The target was an MPN domain-containing protein from Chloroflexota, possibly a single domain of the full protein.

Target sequence: MTGPPEEQLILTAGQVAEMVTHAWAEHPNEACGILGGRDGRAEKVYPLPNTERSSVRYLAEPQAQLEAMLEIEERGWKIVAIYHSHPHSPAYPSFTDVEMACYPESLYLIISLAEREKPVLRAFRIHIENESEGETETEVEIGQIEEVKVRVEE

The starting binder, a helical minibinder of 67 residues: QRERRRSMERRMRLFRDMLRSFKERGFDAGSDDDFDELFRDFGLLEDEEDREFRELVKRLLRERARR

Predicted starting complex, target first:
Amino acid sequence: MTGPPEEQLILTAGQVAEMVTHAWAEHPNEACGILGGRDGRAEKVYPLPNTERSSVRYLAEPQAQLEAMLEIEERGWKIVAIYHSHPHSPAYPSFTDVEMACYPESLYLIISLAEREKPVLRAFRIHIENESEGETETEVEIGQIEEVKVRVEE
Amino acid sequence: QRERRRSMERRMRLFRDMLRSFKERGFDAGSDDDFDELFRDFGLLEDEEDREFRELVKRLLRERARR
């Protein structure tokens, strides 16, 4: 008996390098951006300017954000992940990250620079929907964090 | 509370839905009436901060249509 395939986020080594470079360029502030792609595979990294000068919060510049979204739509893609960096903390959603999550179609990819020479990337599904109806047993609770495997190709 | 971040992601969801509606309804990027209908349907006609967002959406969609 086989279950459905496990969800994963597929990146290339080049895409990882692009996001890590971006995260270091913004250090000690948070960097942010989005990944366009399909079927859990990132096709393009869209680094976005962070208008917050903060090591614990981010807010993408609206025009750059909407331009990236237009390109993603034009290419027939979806936003497969929203990424941001943690300059000083582990690659795990903070309370604020969970509280503020409201884009349920996307994974959240977190890049930690807490260990100077060892960037860590981890991806999560943050459950933010009302899931009470119809479920026989366990409903997914709002705010529950599910880690999703990151697979780096090449 | 957490309105800053929610406003960003809310605007992402809103823009996604507006793009889909715009395309599905065959709206014309040159038509102010079509944009007014779109923005009315999404509750965006009331407030100065909505005005800046509306102008951004119009500009971006018009630039795209010229290609």

The site on the target combined a helix running from Pro62 to Glu74, hydrophobic strand residues such as Ile79 and Ile82, and loops around Ala60 and Tyr103. The starting binder's second helix laid Met8, Met12 and Phe15 across this surface, while its fourth helix met the target helix around Leu66. The structures and binding effects described here may be plausible, but all were computed and none measured.

Round 1 made two changes, Ser7Thr/Glu9Gly. Binder Ser7, in a loop, had no steady target contact, while Glu9, in the second helix, lay against target Cys102 and hydrogen-bonded to its backbone and to Tyr108. The pair was predicted to boost binding, and this design became the parent, the one on which further changes were made. Thr7 rested on target Met100, and Gly9 only grazed Cys102 and Tyr103. Binder Met8 gained contact with target Ile82, and binder Arg11 with Gln65 and Leu66. Closer seating of the helix may have outweighed the lost hydrogen bonds, though neither change could be credited alone.

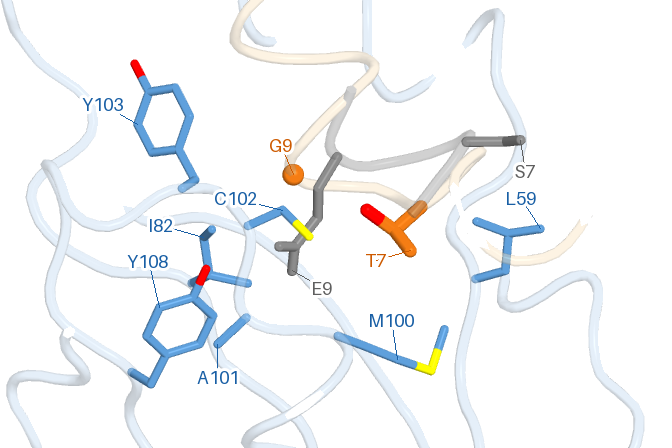
Ser7Thr/Glu9Gly near target Met100, Cys102, Tyr103 and Tyr108, with old side chains gray, new ones orange and target residues blue. Here and below, any dashes link polar atoms that lie close in one sampled model; some don't hold up in repeat predictions, and the text doesn't count them.

Round 2 tried Arg67Pro at the binder's C-terminus, where the parent's arginine had no stable hold on the target. The variant ranked about level with the parent and was not kept. Proline made no lasting contact either, suggesting that this end contributed little.

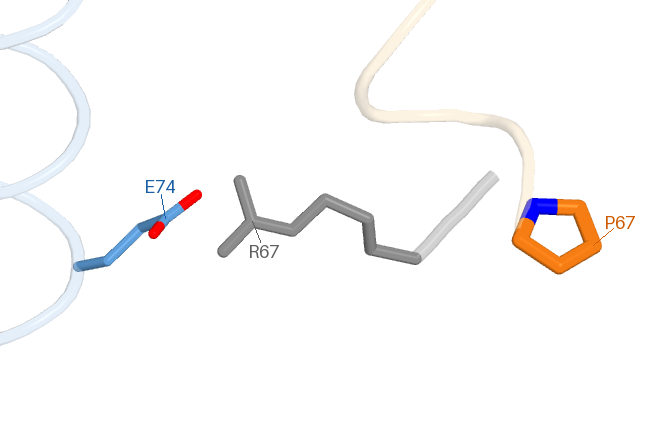
Arg67Pro, shown with target Glu74.

Round 3 combined Met12Asn/Asp28Pro. Binder Met12 had nestled among target Gln65, Met69, Ile79, Ile82 and Tyr103, whereas Asp28 lay in a loop with no steady target contact. The design was predicted to bind far more weakly. The binder shifted, and Asn12 now touched target Cys102 and made a backbone hydrogen bond with Tyr103. A short polar side chain probably suited the largely hydrophobic pocket poorly, but this round could not separate the two changes.

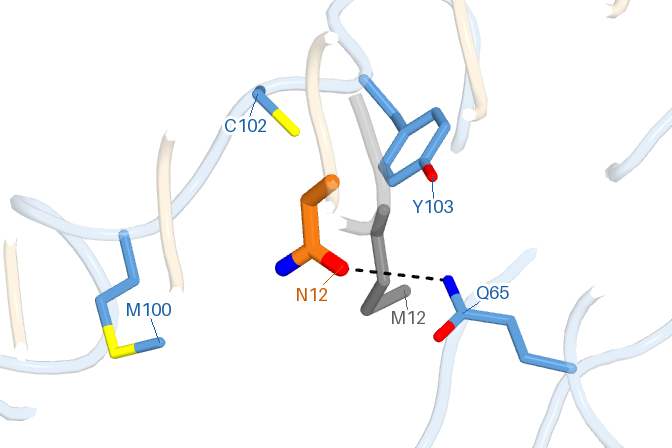
Met12Asn near target Gln65, Met100, Cys102 and Tyr103, with the old binder laid onto the new pose.

Round 4 introduced Leu56Ile in the fourth helix, where leucine had touched target Pro62, Gln63 and Leu66. It scored above the parent and was carried forward. Ile56 itself touched only Gln63 in this model. Elsewhere, binder Met8 reached target Cys32, and binder Arg64 moved its salt bridge from target Glu74 to Glu73. The local contacts did not explain the gain, though branching nearer the backbone may have adjusted how the helices sat.

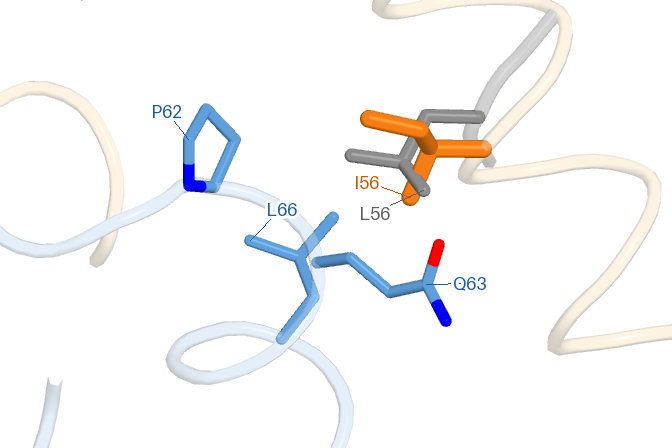
Leu56Ile beside target Pro62, Gln63 and Leu66.

Round 5 reversed a charge in the second helix with Arg16Glu. The arginine had formed a salt bridge with target Glu105. The change was computed to be favorable and joined the parent. Glu16 lay against target Met69 and Tyr103 and hydrogen-bonded to the tyrosine, while binder Ile56 picked up target Leu66. A snug hydrogen bond at the pocket's edge was perhaps worth more than the salt bridge it replaced.

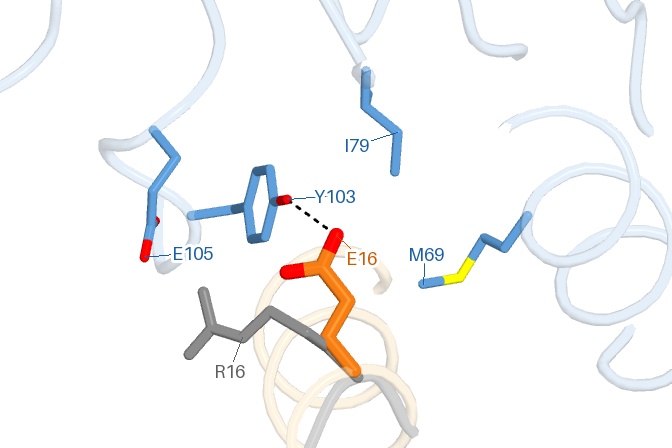
Arg16Glu with target Met69, Ile79, Tyr103 and Glu105.

Round 6 tested Arg11Gln, also in the second helix. Arginine had stretched along target Pro62, Gln65 and Leu66, hydrogen-bonding to Gln65 and the backbone of Ala60. The variant ranked far lower than the parent. Gln11 retained only the bond to Gln65, so the shorter side chain apparently could not supply the same combination of packing and polar contacts.

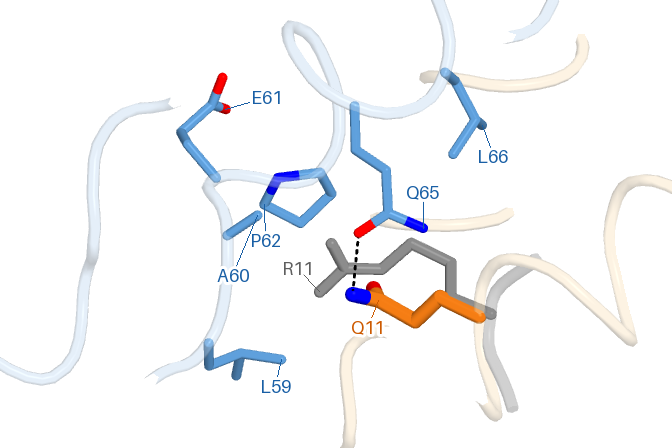
Arg11Gln among target Ala60, Pro62, Gln65 and Leu66.

In round 7, Arg59Gln replaced a fourth-helix residue that hydrogen-bonded to target Gln63. Predicted binding was essentially unchanged, and the parent stayed. Gln59 only brushed Gln63, which implied that the hydrogen bond had been worth little.

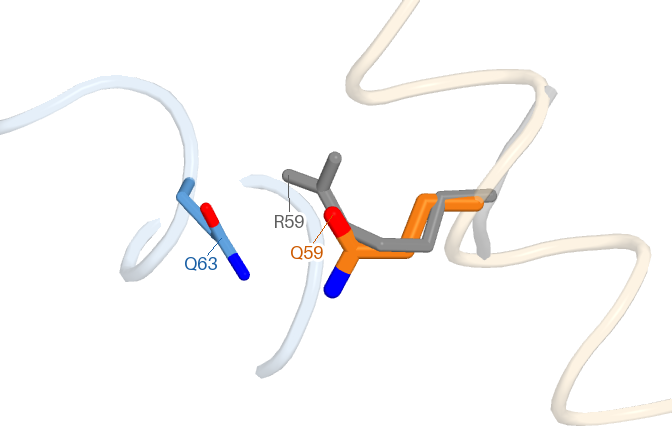
Arg59Gln next to target Gln63.

Round 8 made Arg11Lys, preserving the charge of the residue that bonded to target Ala60 and Gln65. This was predicted to diminish binding sharply. Lys11 held no steady target contact, and binder Met8 lost its contacts with target Cys32 and Gln65. Positive charge alone seemed insufficient, since lysine lacks the flat guanidinium group with which arginine can bridge several hydrogen-bond acceptors.

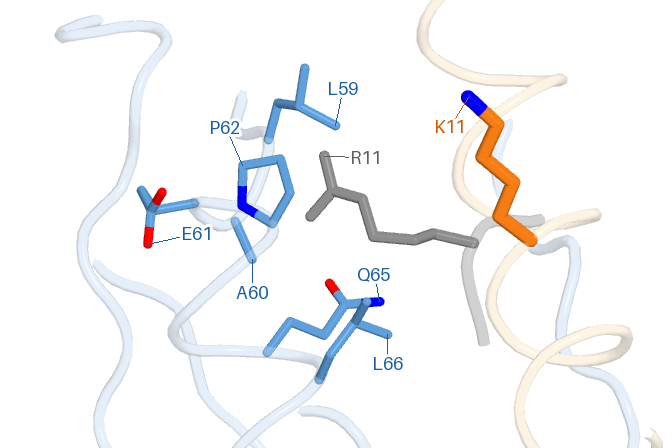
Arg11Lys with target Ala60, Glu61, Pro62 and Gln65.

Round 9 placed an aromatic ring in the second helix with Met12Tyr. The parent's methionine touched target Ile34, Gln65, Met69, Ile79, Ile82 and Tyr103. The design scored far below the parent. Tyr12 reached the same residues, but binder Thr7 came away from target Met100, and binder Met8 from Cys32 and Tyr58. The rigid, bulkier ring probably occupied the pocket at the cost of displacing its neighbors.

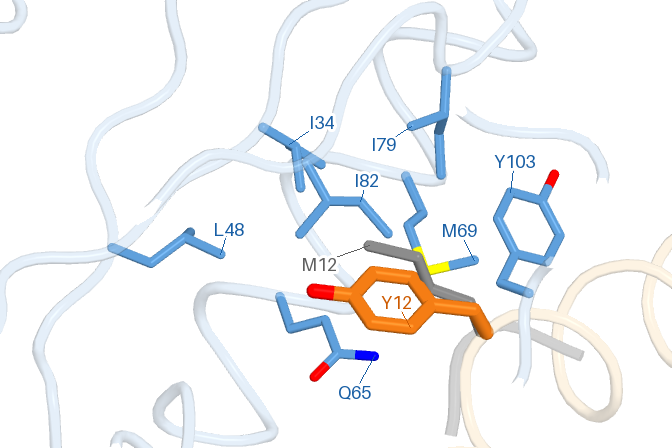
Met12Tyr among target Ile34, Met69, Ile79, Ile82 and Tyr103.

Round 10 examined Val57Tyr in the fourth helix, where valine made only glancing contact with target Leu66. The change was computed to be unfavorable. Tyr57 found no stable partner on the target, and binder Ile56 lost Leu66, although binder Leu19 and Lys23 gained contacts with target Glu73. The large ring may have disturbed the packing of the binder's own helices.

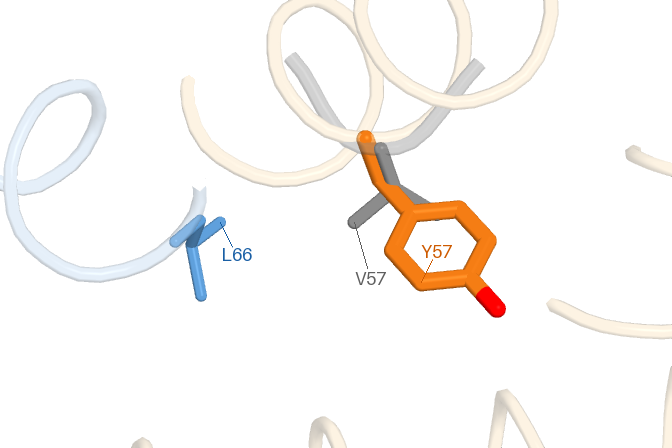
Val57Tyr, shown with target Leu66.

In round 11, Phe53Val shrank a fourth-helix side chain that rested on target Leu66. The variant was predicted to bind more weakly. Val53 scarcely reached the leucine, and the loss of hydrophobic cover was the likely cost.

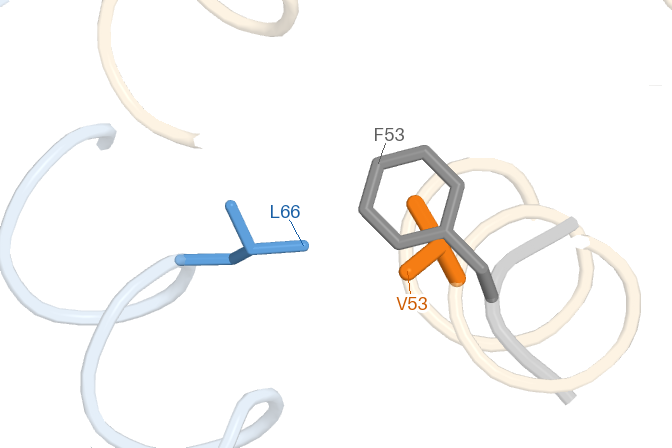
Phe53Val beside target Leu66.

Round 12 tried Arg59Lys, again replacing the arginine that hydrogen-bonded to target Gln63. It scored about the same as the parent and was not adopted. Like glutamine before it, Lys59 made only marginal contact with Gln63, further evidence that this bond was dispensable.

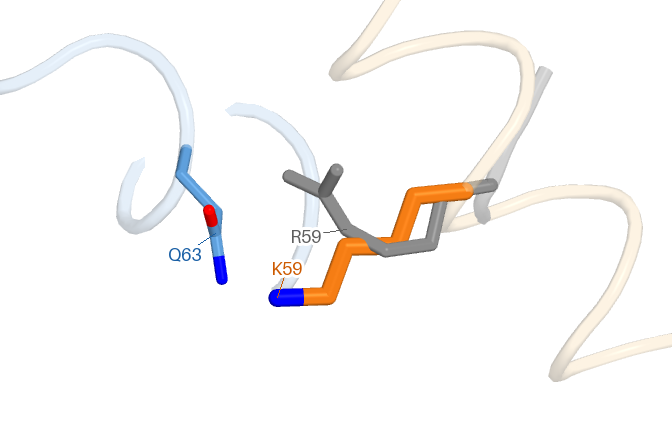
Arg59Lys next to target Gln63.

Round 13 took Asp28Pro on its own, at the binder loop position with no regular target contact. The design ranked lower. Pro28 did not engage the target either, and new contacts from binder Leu19 and Lys23 to target Glu73 did not explain the decline. Proline may have strained the loop. The drop was smaller than in round 3, suggesting that Met12Asn had added a penalty of its own.

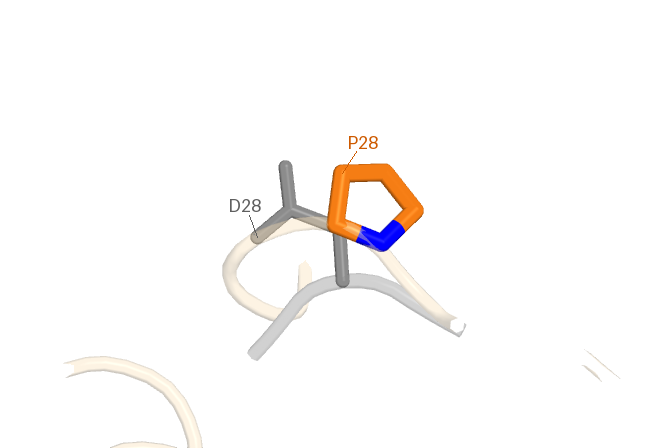
Asp28Pro in the binder, with no target residue close enough to be drawn.

Round 14 made Arg11Leu, putting a hydrophobic side chain where arginine had both packed against the target helix and bonded to Ala60 and Gln65. The change was predicted to diminish binding. Leu11 still touched target Pro62, Gln65 and Leu66 but formed neither hydrogen bond. Its penalty was milder than that of glutamine or lysine, so packing probably supplied part of arginine's value, with the hydrogen bonds adding more.

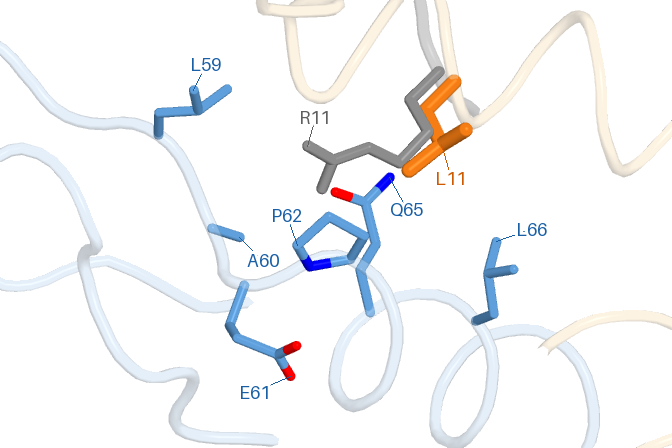
Arg11Leu among target Ala60, Pro62, Gln65 and Leu66.

In round 15, Phe53Trp enlarged the binder ring that lay on target Leu66. This was computed to be strongly unfavorable. Trp53 kept that contact, but binder Met8 lost target Cys32, Leu59 and Gln65. The extra bulk may have pushed the second helix out of position. Together with the valine result, this pointed to a space sized for phenylalanine.

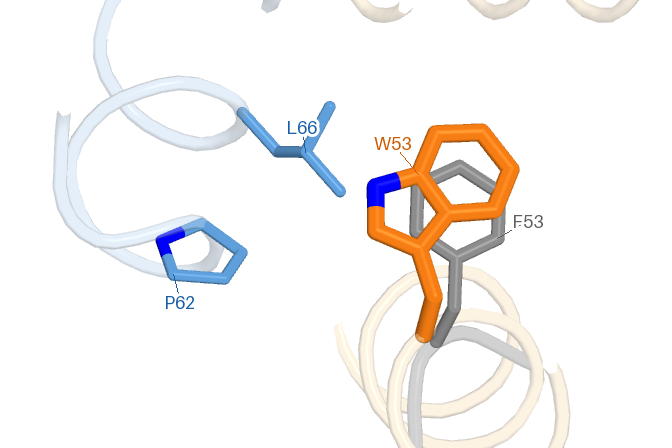
Phe53Trp near target Pro62 and Leu66.

Round 16 paired Met8Phe/Arg11Gln. Binder Met8 had touched target Cys32, Tyr58, Leu59, Ala60, Gln65 and Ile82, next to Arg11 and its bonds to Ala60 and Gln65. The pair scored far below the parent. Phe8 additionally reached target Ile34 and Leu48, and Gln11 made both hydrogen bonds this time. However, binder Met12, Glu16 and Phe53 lost contact with target Gln65, Met69 and Leu66, respectively, and Glu16 came near the like charge of target Glu105. These shifts may have outweighed the gains, but because Arg11Gln alone had been very costly, the effect of Met8Phe remained unresolved.

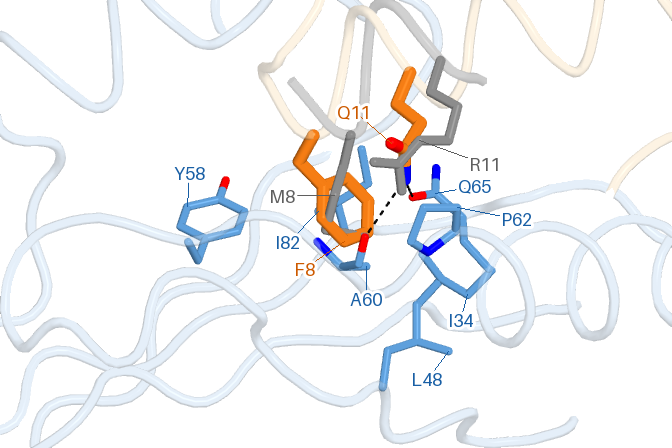
Met8Phe/Arg11Gln with target Ile34, Leu48, Tyr58, Ala60, Gln65 and Ile82.

Round 17 tested Leu60Phe in the fourth helix, where leucine sat against target Leu66 and Glu67. The variant was predicted to bind much more weakly. Phe60 touched the same residues, while binder Leu19 lost target Leu70. The ring may have crowded the interface, although so small a change in contacts hardly accounted for the size of the drop.

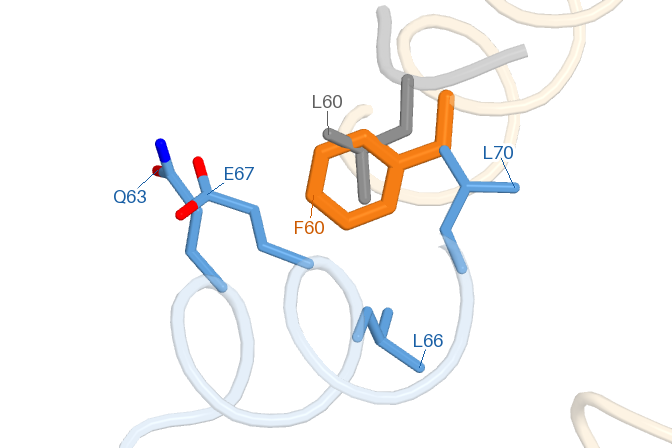
Leu60Phe beside target Gln63, Leu66, Glu67 and Leu70.

Round 18 introduced Arg13Trp in the second helix, where arginine hydrogen-bonded to the backbone of target Cys102. The design ranked lower than the parent. The binder moved, and Trp13 settled among target Gln65, Met69, Ile79, Ile82 and Tyr103, the pocket that binder Met12 filled in the parent. Binder Thr7 lost target Met100, and binder Met8 lost Cys32 and Tyr58. Tryptophan seemed to compete for the pocket and draw the binder into a less favorable arrangement.

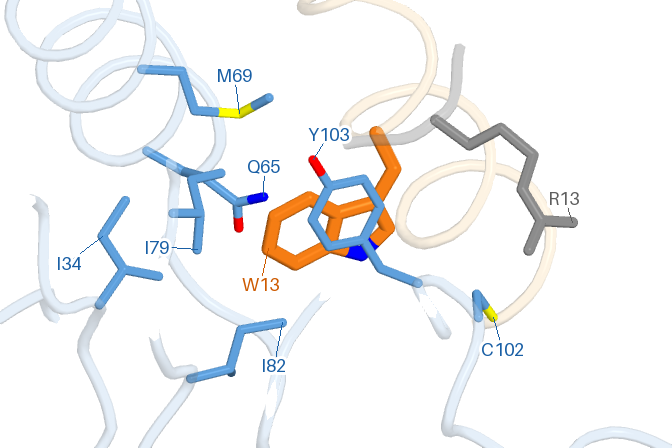
Arg13Trp with target Met69, Ile79, Ile82, Cys102 and Tyr103.

The best design overall was the parent established in round 5, carrying Ser7Thr/Glu9Gly/Arg16Glu/Leu56Ile. It ranked far higher than the starting binder, and its interface was predicted with confidence.

Final sequence: QRERRRTMGRRMRLFEDMLRSFKERGFDAGSDDDFDELFRDFGLLEDEEDREFREIVKRLLRERARR

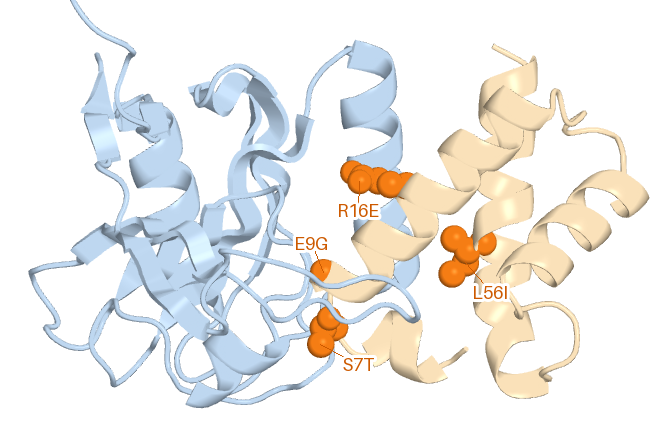
The whole final complex, with the target pale blue, the binder pale orange and side chains that differ from the start as orange spheres.

Taken together, the predictions favored a binder anchored by its second helix. Position 12 was best served by flexible, hydrophobic methionine in the pocket lined by target Ile34, Met69, Ile79, Ile82 and Tyr103. Position 11 called for arginine, which both packed along the target helix and hydrogen-bonded to Ala60 and Gln65. Binder Met8 was never changed alone, but its contacts grew in two favorable rounds and shrank in several unfavorable ones. At position 16, glutamate bonded to target Tyr103 was preferred over arginine paired with Glu105, and binder Thr7 and Gly9 were favored as a pair.

On the fourth helix, the predictions favored closely sized hydrophobic side chains around target Leu66: phenylalanine at 53, isoleucine at 56 and leucine at 60. Binder positions 59 and 67 tolerated the replacements tried. The changes to avoid were larger aromatics at 12, 13, 53, 57 and 60, a small side chain at 53, glutamine, lysine or leucine at 11, proline at 28, and probably a short polar residue at 12.